# Antibody Fv variants against a RelE/ParE family toxin

The target is a type II toxin-antitoxin system RelE/ParE family toxin.

Target sequence: MFNVITHPAALNELIELPDNLRGRMARLIERLEQEGNKMKMPHSRVIGGGLFELRVGDKNIARTLYAYATGNEIYLLHAFVKKTQKTPTKAIEIARMRLKEMK

Starting Fv, numbered sequentially along each chain: VH: QITLKESGPTLVKPTQTLTLTCTFSGFSLATSPGSTSWIRQPPGKALEWLASIALLDLKFYNPSLKSRLTVTKDTSKNQVVLTMTNMDPVDTATYYCARTVPIDGDYWGQGTLVTVSS VL: DIQMTQSPSSLSTSVGDRVTITCRASQDIYKDLAWYQQKPGKAPKLLIYDADKLQSGVASRFSGSGSGTDFTFTISSLQPEDVATYFCQQQLDSEQTFGQGTKLEIK

Predicted structure:
């Protein structure tokens, strides 16, 4: 079991997701809290540099970038909707900046 | 043993506001994963999901009822509260609270019948 | 909003028979579907989660299959204690919509 800690800006981004994506993302975060490192594709993807990505849907896609901290802690860093299949470089930059803010 | 218990009025008059409380025993609402849902069932009818409160205090409402519903969580009291405004006789049902753990858990209260009549 | 359509609405069959109930989602829900059993006057009981995984303590005669939009619940050999109403529920998101139920009886 992991303790999920959400960056304040990421919390606002989660609240503002479209309703169907927000509900799907909330379910995945609940699974992440329980499964942690055992969560894999298609639900979770390794980004690199200590970042991971929760993945919702194939068409109307939402992502939450997260990282593991010391102990059993997980930081939720950036939630967003993307119109393309590629994870935007700017989203990764935001997540890394927020990770530094939380450490 | 984990239990959920619904409490609140069993008789409500039309137009009044219903307030139901779900009290958890046997685990801490503050530290346990999963969401808490309110679900109702009119006599002899299907289950209807009303509202859920999830991690991070994220709230979800049945779109057809959302203007009438409010769900809140008080972890210090180990409680989840549902408020439903402007009650009508068609809202007569057994109201359940339920808590699911994502992988391997399912907990329901015994339900409370709420009758709406003048 | 994800709508769940369950079929049939009622079913009457004999002890020992194979029972099949279907559920259709209005959109792709992957394998995020649960099956519940509800006996009169009782809260629902979870039998199957993630479309095909048996909940702990549930008899092995119950099973589920499917993914995407079409799902099947099966009782391999009906027992007298299986008389109940059965519901599917999508669990893709926190708006946990249910099918209308299937009332199962023994003739």

All structures and binding effects here are computed predictions, not measurements.

## Candidate 1: VH Gly34Arg/Leu58Tyr/Phe60Gln

In the starting design, VH Gly34 in CDR-H1 grazes target Glu30. In CDR-H2, VH Leu58 rests on target Ile15, and VH Phe60 covers target Arg22, Gly23 and Ala26. In the model, Gly34Arg/Leu58Tyr/Phe60Gln renders the binder far less sticky toward the target.

No reliable bound arrangement emerges. Lost aromatic packing and crowding at the former glycine are both plausible causes, but they cannot be separated. The starting design stays.

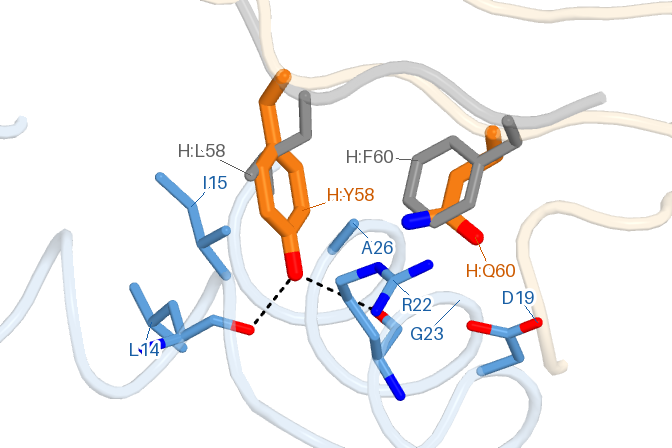
VH Leu58Tyr/Phe60Gln near target Ile15, Arg22, Gly23 and Ala26, with old side chains gray, new ones orange and target residues blue. Dashes in these pictures mark polar contacts in a single prediction; the discussion ignores those that don't recur across predictions.

## Candidate 2: VL Asp28Tyr

VL Asp28, in CDR-L1, has no lasting contact with the target. With Asp28Tyr, the binder likely ranks alongside the starting design.

The tyrosine finds no steady partner either, which probably explains why trading a charge for a ring matters so little. Asp28 is kept.

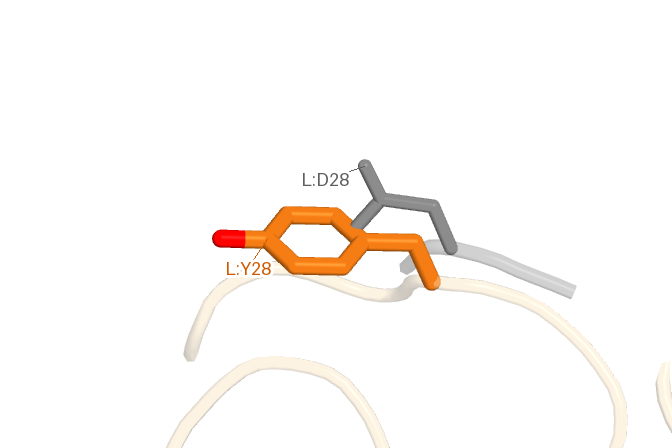
VL Asp28Tyr, with no target residue close enough to be drawn.

## Candidate 3: VH Leu55Glu/Phe60Asn and VL Asp93Ile

VH Leu55 in CDR-H2 lies against target Ile29 and Glu30, VH Phe60 against target Arg22, Gly23 and Ala26, and VL Asp93 in CDR-L3 against target Arg24. If you change them to glutamate, asparagine and isoleucine respectively, predicted binding goes down sharply.

The model cannot place the Fv with confidence. Making two hydrophobic CDR-H2 residues polar, including an acid near target Glu30, is a likely cause, though no mutation is isolated. None is kept.

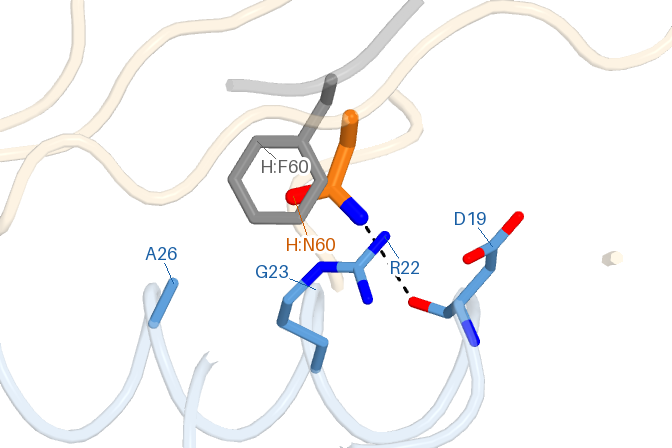
VH Phe60Asn with target Asp19, Arg22, Gly23 and Ala26.

## Candidate 4: VL Leu92Asp

VL Leu92, in CDR-L3, leans on target Arg24. In the prediction, Leu92Asp makes the binder much less sticky.

An acid beside an arginine looks attractive, yet no convincing complex forms. The short aspartate probably gives up nonpolar packing along the arginine while adding charge next to VL Asp93. The starting design remains the best so far.

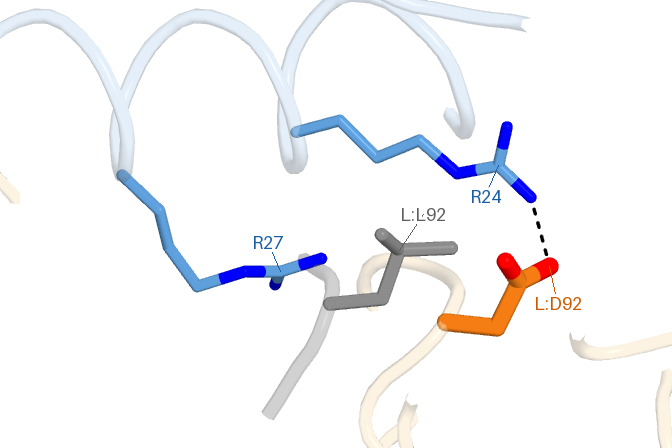
VL Leu92Asp with target Arg24 and Arg27.

## Candidate 5: VH Leu55Ile

This mutation moves the branch point of VH Leu55, which touches target Ile29 and Glu30. With Leu55Ile, the binder likely ranks above the starting design.

Isoleucine keeps those partners, adds target Ala26 and Glu33, and forms a backbone hydrogen bond with target Glu30. VH Pro102 also gains a backbone hydrogen bond to target Gln34. Branching nearer the backbone appears to fit this helix face better. This candidate becomes the best design so far.

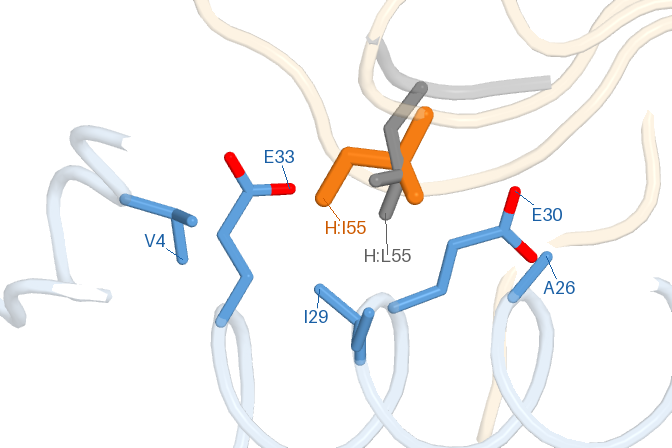
VH Leu55Ile with target Ala26, Ile29, Glu30 and Glu33.

## Candidate 6: VH Leu56His

VH Leu56, in CDR-H2, makes a hydrophobic contact with target Leu11. If you make Leu56His, predicted binding goes down.

Histidine still meets target Leu11 and hydrogen bonds to target Thr6, and VL picks up contacts. However, VH Ile55 loses target Glu33, VH Pro33 loses target Gln34, and VH Pro102 loses target Glu30. The polar gain seems not to repay the disturbed packing, and Leu56 stays.

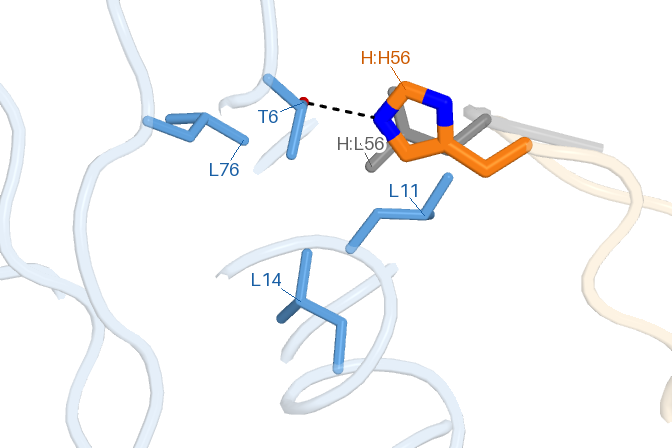
VH Leu56His with target Thr6, Leu11, Leu14 and Leu76.

## Candidate 7: VH Ile55Trp

VH Ile55 sits among target Ala26, Ile29, Glu30 and Glu33, with a backbone hydrogen bond to Glu30. As modelled, Ile55Trp leaves the binder far less sticky.

Tryptophan keeps target Ile29 but reaches to target Leu14 and Leu76, abandoning the other contacts. The surroundings rearrange, and VH Lys59 loses its backbone hydrogen bond to target Arg22. The ring is probably too large for the isoleucine's seat. Ile55 is retained.

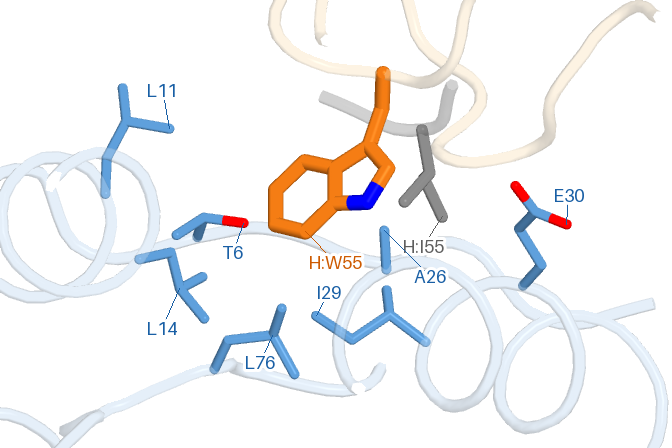
VH Ile55Trp with target Leu14, Ala26, Ile29, Glu30 and Leu76.

## Candidate 8: VH Pro33Asn/Asp104Ser and VL Leu92Tyr

VH Pro33 in CDR-H1 touches target Met1 and Gln34, VH Asp104 in CDR-H3 brushes target Gln34, and VL Leu92 rests on target Arg24. With asparagine, serine and tyrosine in their places, the binder likely ranks above the best design so far.

VH Asn33 lies against target Glu33 and hydrogen bonds to it. VH Ser104 hydrogen bonds to target Gln34, while VH Pro102 loses its bond there. VL Tyr92 keeps the packing on target Arg24 and adds a backbone hydrogen bond. Elsewhere, VL Tyr30 meets target His43 and VL Asp50 forms a salt bridge with target Arg31. Better polar pairing may explain the gain, but the credit belongs to the set. All three mutations are carried forward.

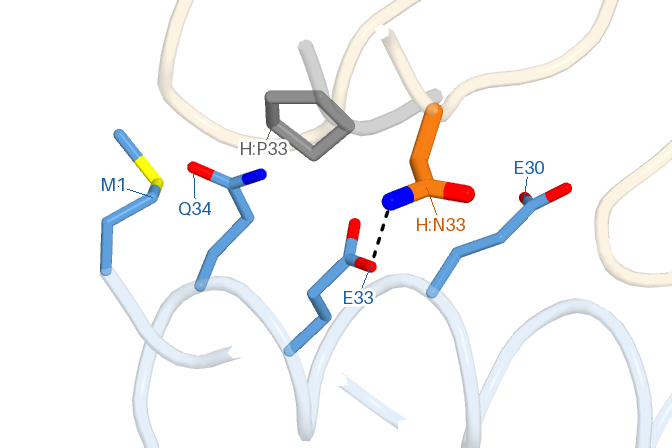
VH Pro33Asn with target Met1, Glu30, Glu33 and Gln34.

## Candidate 9: VH Leu56Tyr and VL Gln91His/Tyr92Leu

VH Leu56 touches target Leu11. In CDR-L3, VL Gln91 has a backbone hydrogen bond to target Arg27, and VL Tyr92 both packs against and bonds to target Arg24. If you substitute tyrosine, histidine and leucine respectively, predicted binding stays about where it is.

VH Tyr56 hydrogen bonds to target Thr6 and spreads over target Leu11 and Leu14. Both mutated VL positions lose their backbone bonds, and VL Asp32 loses its salt bridge to target Arg24. Gains and losses may cancel. The set is not adopted.

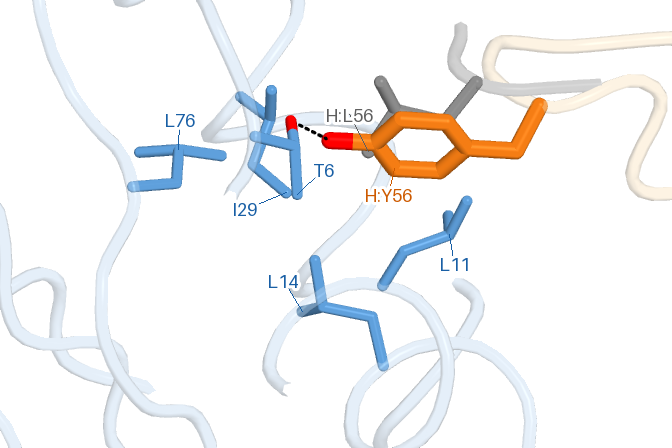
VH Leu56Tyr with target Thr6, Leu11 and Leu14.

## Candidate 10: VH Ile55His

Histidine replaces VH Ile55, which spans target Ala26, Ile29, Glu30 and Glu33. In the model, this renders the binder far less sticky.

The histidine hydrogen bonds to target Glu33 but loses the isoleucine's packing and backbone bond. As with tryptophan, a flat ring seems a poor substitute for a compact aliphatic group. Ile55 stays.

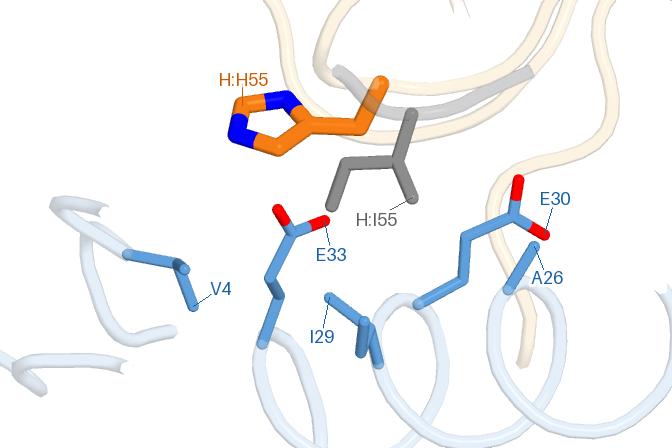
VH Ile55His with target Ala26, Ile29, Glu30 and Glu33.

## Candidate 11: VH Leu56Tyr

VH Leu56, the partner of target Leu11, now changes alone. With Leu56Tyr, the binder likely ranks below the best design so far.

Tyrosine again bonds to target Thr6 and covers target Leu11 and Leu14. Meanwhile VH Lys59 loses its bond to target Arg22, and VL Asp32 and Tyr92 lose their polar links to target Arg24. A ring here may shift the Fv at the expense of other contacts. The comparison also suggests that the VL pair in candidate 9 offsets this cost. Leu56 is kept.

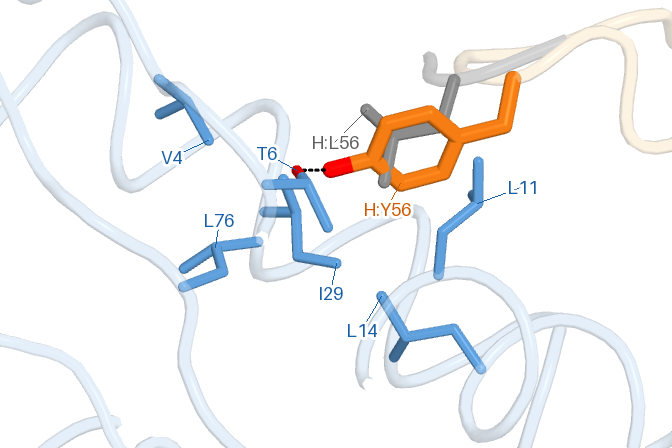
VH Leu56Tyr with target Val4, Thr6, Leu11 and Leu14.

## Candidate 12: VH Val101Asn

VH Val101, in CDR-H3, only skims target Gln34. If you make Val101Asn, computed binding stays roughly level.

Asparagine makes similarly faint contact. VH Ile103 gains packing on target Gln34 as VH Ser104 loses its hydrogen bond to it. The position appears peripheral, and Val101 remains.

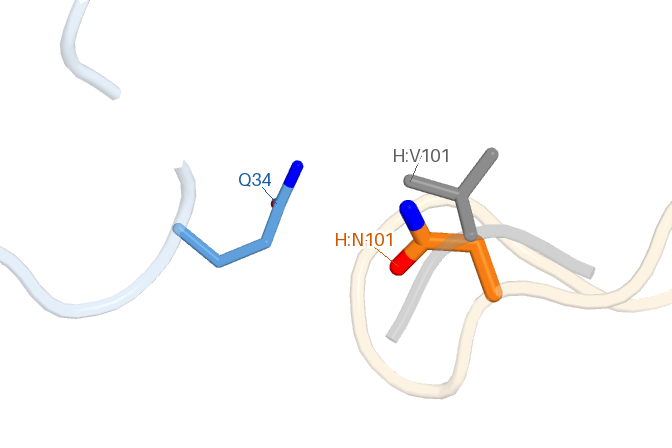
VH Val101Asn with target Gln34.

## Candidate 13: VH Asn33Leu and VL Tyr30Arg/Tyr92Glu

VH Asn33 hydrogen bonds to target Glu33, VL Tyr30 in CDR-L1 lies on the target's Pro42 and His43 loop, and VL Tyr92 holds target Arg24. In the prediction, changing them to leucine, arginine and glutamate makes the binder much less sticky.

VH Leu33 touches target Met1 and Glu33 without a hydrogen bond. VL Arg30 keeps the loop contacts and bonds to target His43. VL Glu92 forms a salt bridge with target Arg24, but VL Asp32 loses its own, so one acid may simply displace another. These contacts do not fully explain so large a drop. The set is discarded.

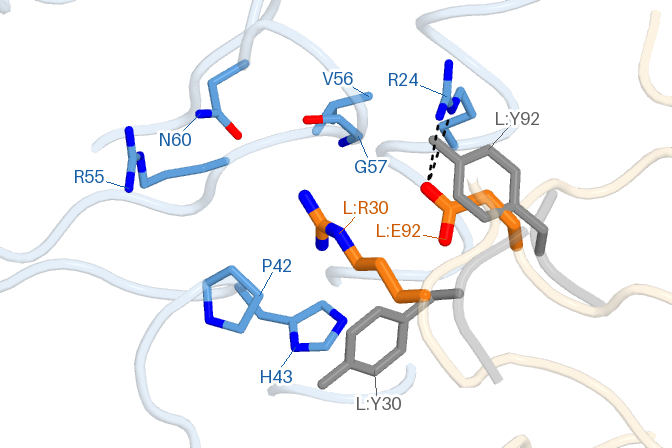
VL Tyr30Arg/Tyr92Glu with target Arg24, Pro42 and His43.

## Candidate 14: VL Gln91Leu

VL Gln91 engages target Arg27 through a backbone hydrogen bond. With Gln91Leu, the binder is expected to rank below the best design so far.

Leucine keeps that bond and adds packing on the arginine. Yet the salt bridge from VL Asp32 to target Arg24 disappears, as do contacts from VL Asp93 and Ser94 to target Gly23. Glutamine may help position the neighbouring VL loops, and it is retained.

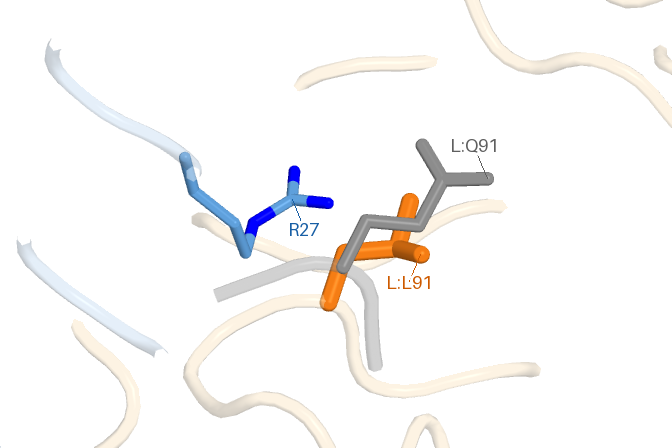
VL Gln91Leu with target Arg27.

## Candidate 15: VL Glu95Arg

VL Glu95, in CDR-L3, has no persistent target contact. If you make Glu95Arg, predicted binding goes up.

Arginine reaches target Asn20, and VL Ser94 settles against target Gly23. Reversing the charge may also suit nearby target Asp19, although no salt bridge is seen. The mutation is carried forward.

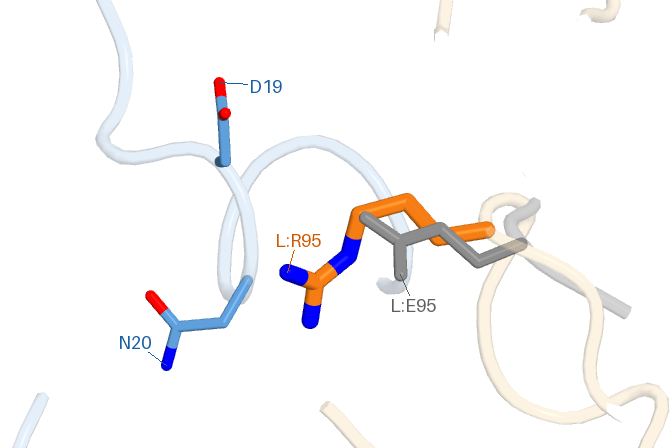
VL Glu95Arg with target Asp19 and Asn20.

## Candidate 16: VH Ser35Tyr/Ala54His and VL Asp93Trp

VH Ser35 in CDR-H1 grazes target Arg27 and Glu30, VH Ala54 in CDR-H2 grazes target Ala26 and Glu30, and VL Asp93 rests on target Gly23. As modelled, putting tyrosine, histidine and tryptophan in their places leaves the binder far less sticky.

No dependable bound structure results. The small residues probably leave room for the target helix that three rings would take away, though the blame cannot be divided. None is kept.

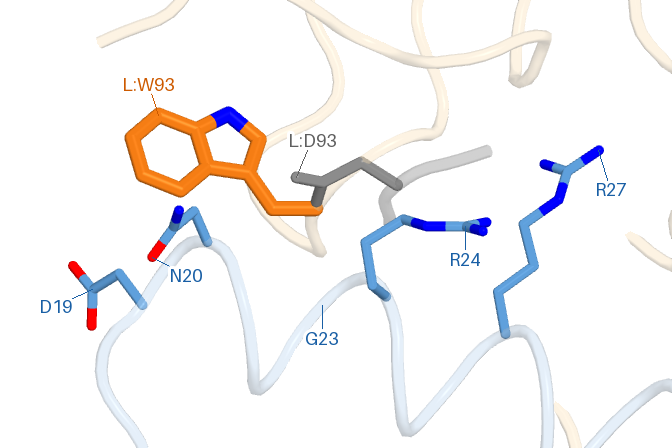
VL Asp93Trp with target Asn20, Gly23, Arg24 and Arg27.

## Final design: VH Pro33Asn/Leu55Ile/Asp104Ser and VL Leu92Tyr/Glu95Arg

Candidate 15 is the best overall. It is predicted to bind far better than the starting design, with a confidently modelled interface.

Final sequence: VH: QITLKESGPTLVKPTQTLTLTCTFSGFSLATSNGSTSWIRQPPGKALEWLASIAILDLKFYNPSLKSRLTVTKDTSKNQVVLTMTNMDPVDTATYYCARTVPISGDYWGQGTLVTVSS VL: DIQMTQSPSSLSTSVGDRVTITCRASQDIYKDLAWYQQKPGKAPKLLIYDADKLQSGVASRFSGSGSGTDFTFTISSLQPEDVATYFCQQQYDSRQTFGQGTKLEIK

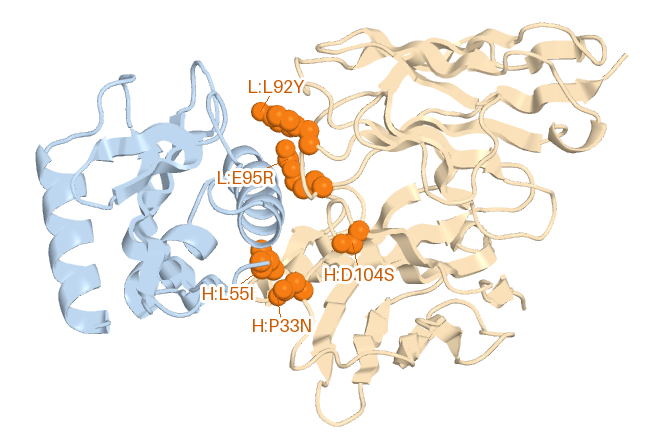
The whole final complex, with the target pale blue, the binder pale orange and side chains that differ from the start as orange spheres.

## What the predictions favor

The modelled interface centres on the target's helical stretch from Asn20 to Glu35. CDR-H2 supplies hydrophobic packing, and the predictions favor isoleucine at VH 55, against target Ala26 and Ile29, and leucine at VH 56, against target Leu11. VH Leu58 and Phe60 extend this patch, though they are tested only in combinations. VH Pro102 and Ile103 cover the end of the helix.

Around this patch, the preferred design pairs VH Asn33 with target Glu33 and VL Tyr92 with target Arg24, choices supported only as a set with VH Ser104. VL Asp32 and Asp50 form salt bridges with target Arg24 and Arg31, and VL Tyr30 covers target Pro42 and His43. Single mutations favor glutamine over leucine at VL 91 and arginine over glutamate at VL 95.

The predictions disfavor rings at VH 55 and 56, aspartate and possibly glutamate at VL 92, and combinations that make VH 60 polar or put bulk at VH 34, 35 and 54 or VL 93. A new hydrogen bond or salt bridge tends not to help when it costs established packing or polar pairs elsewhere.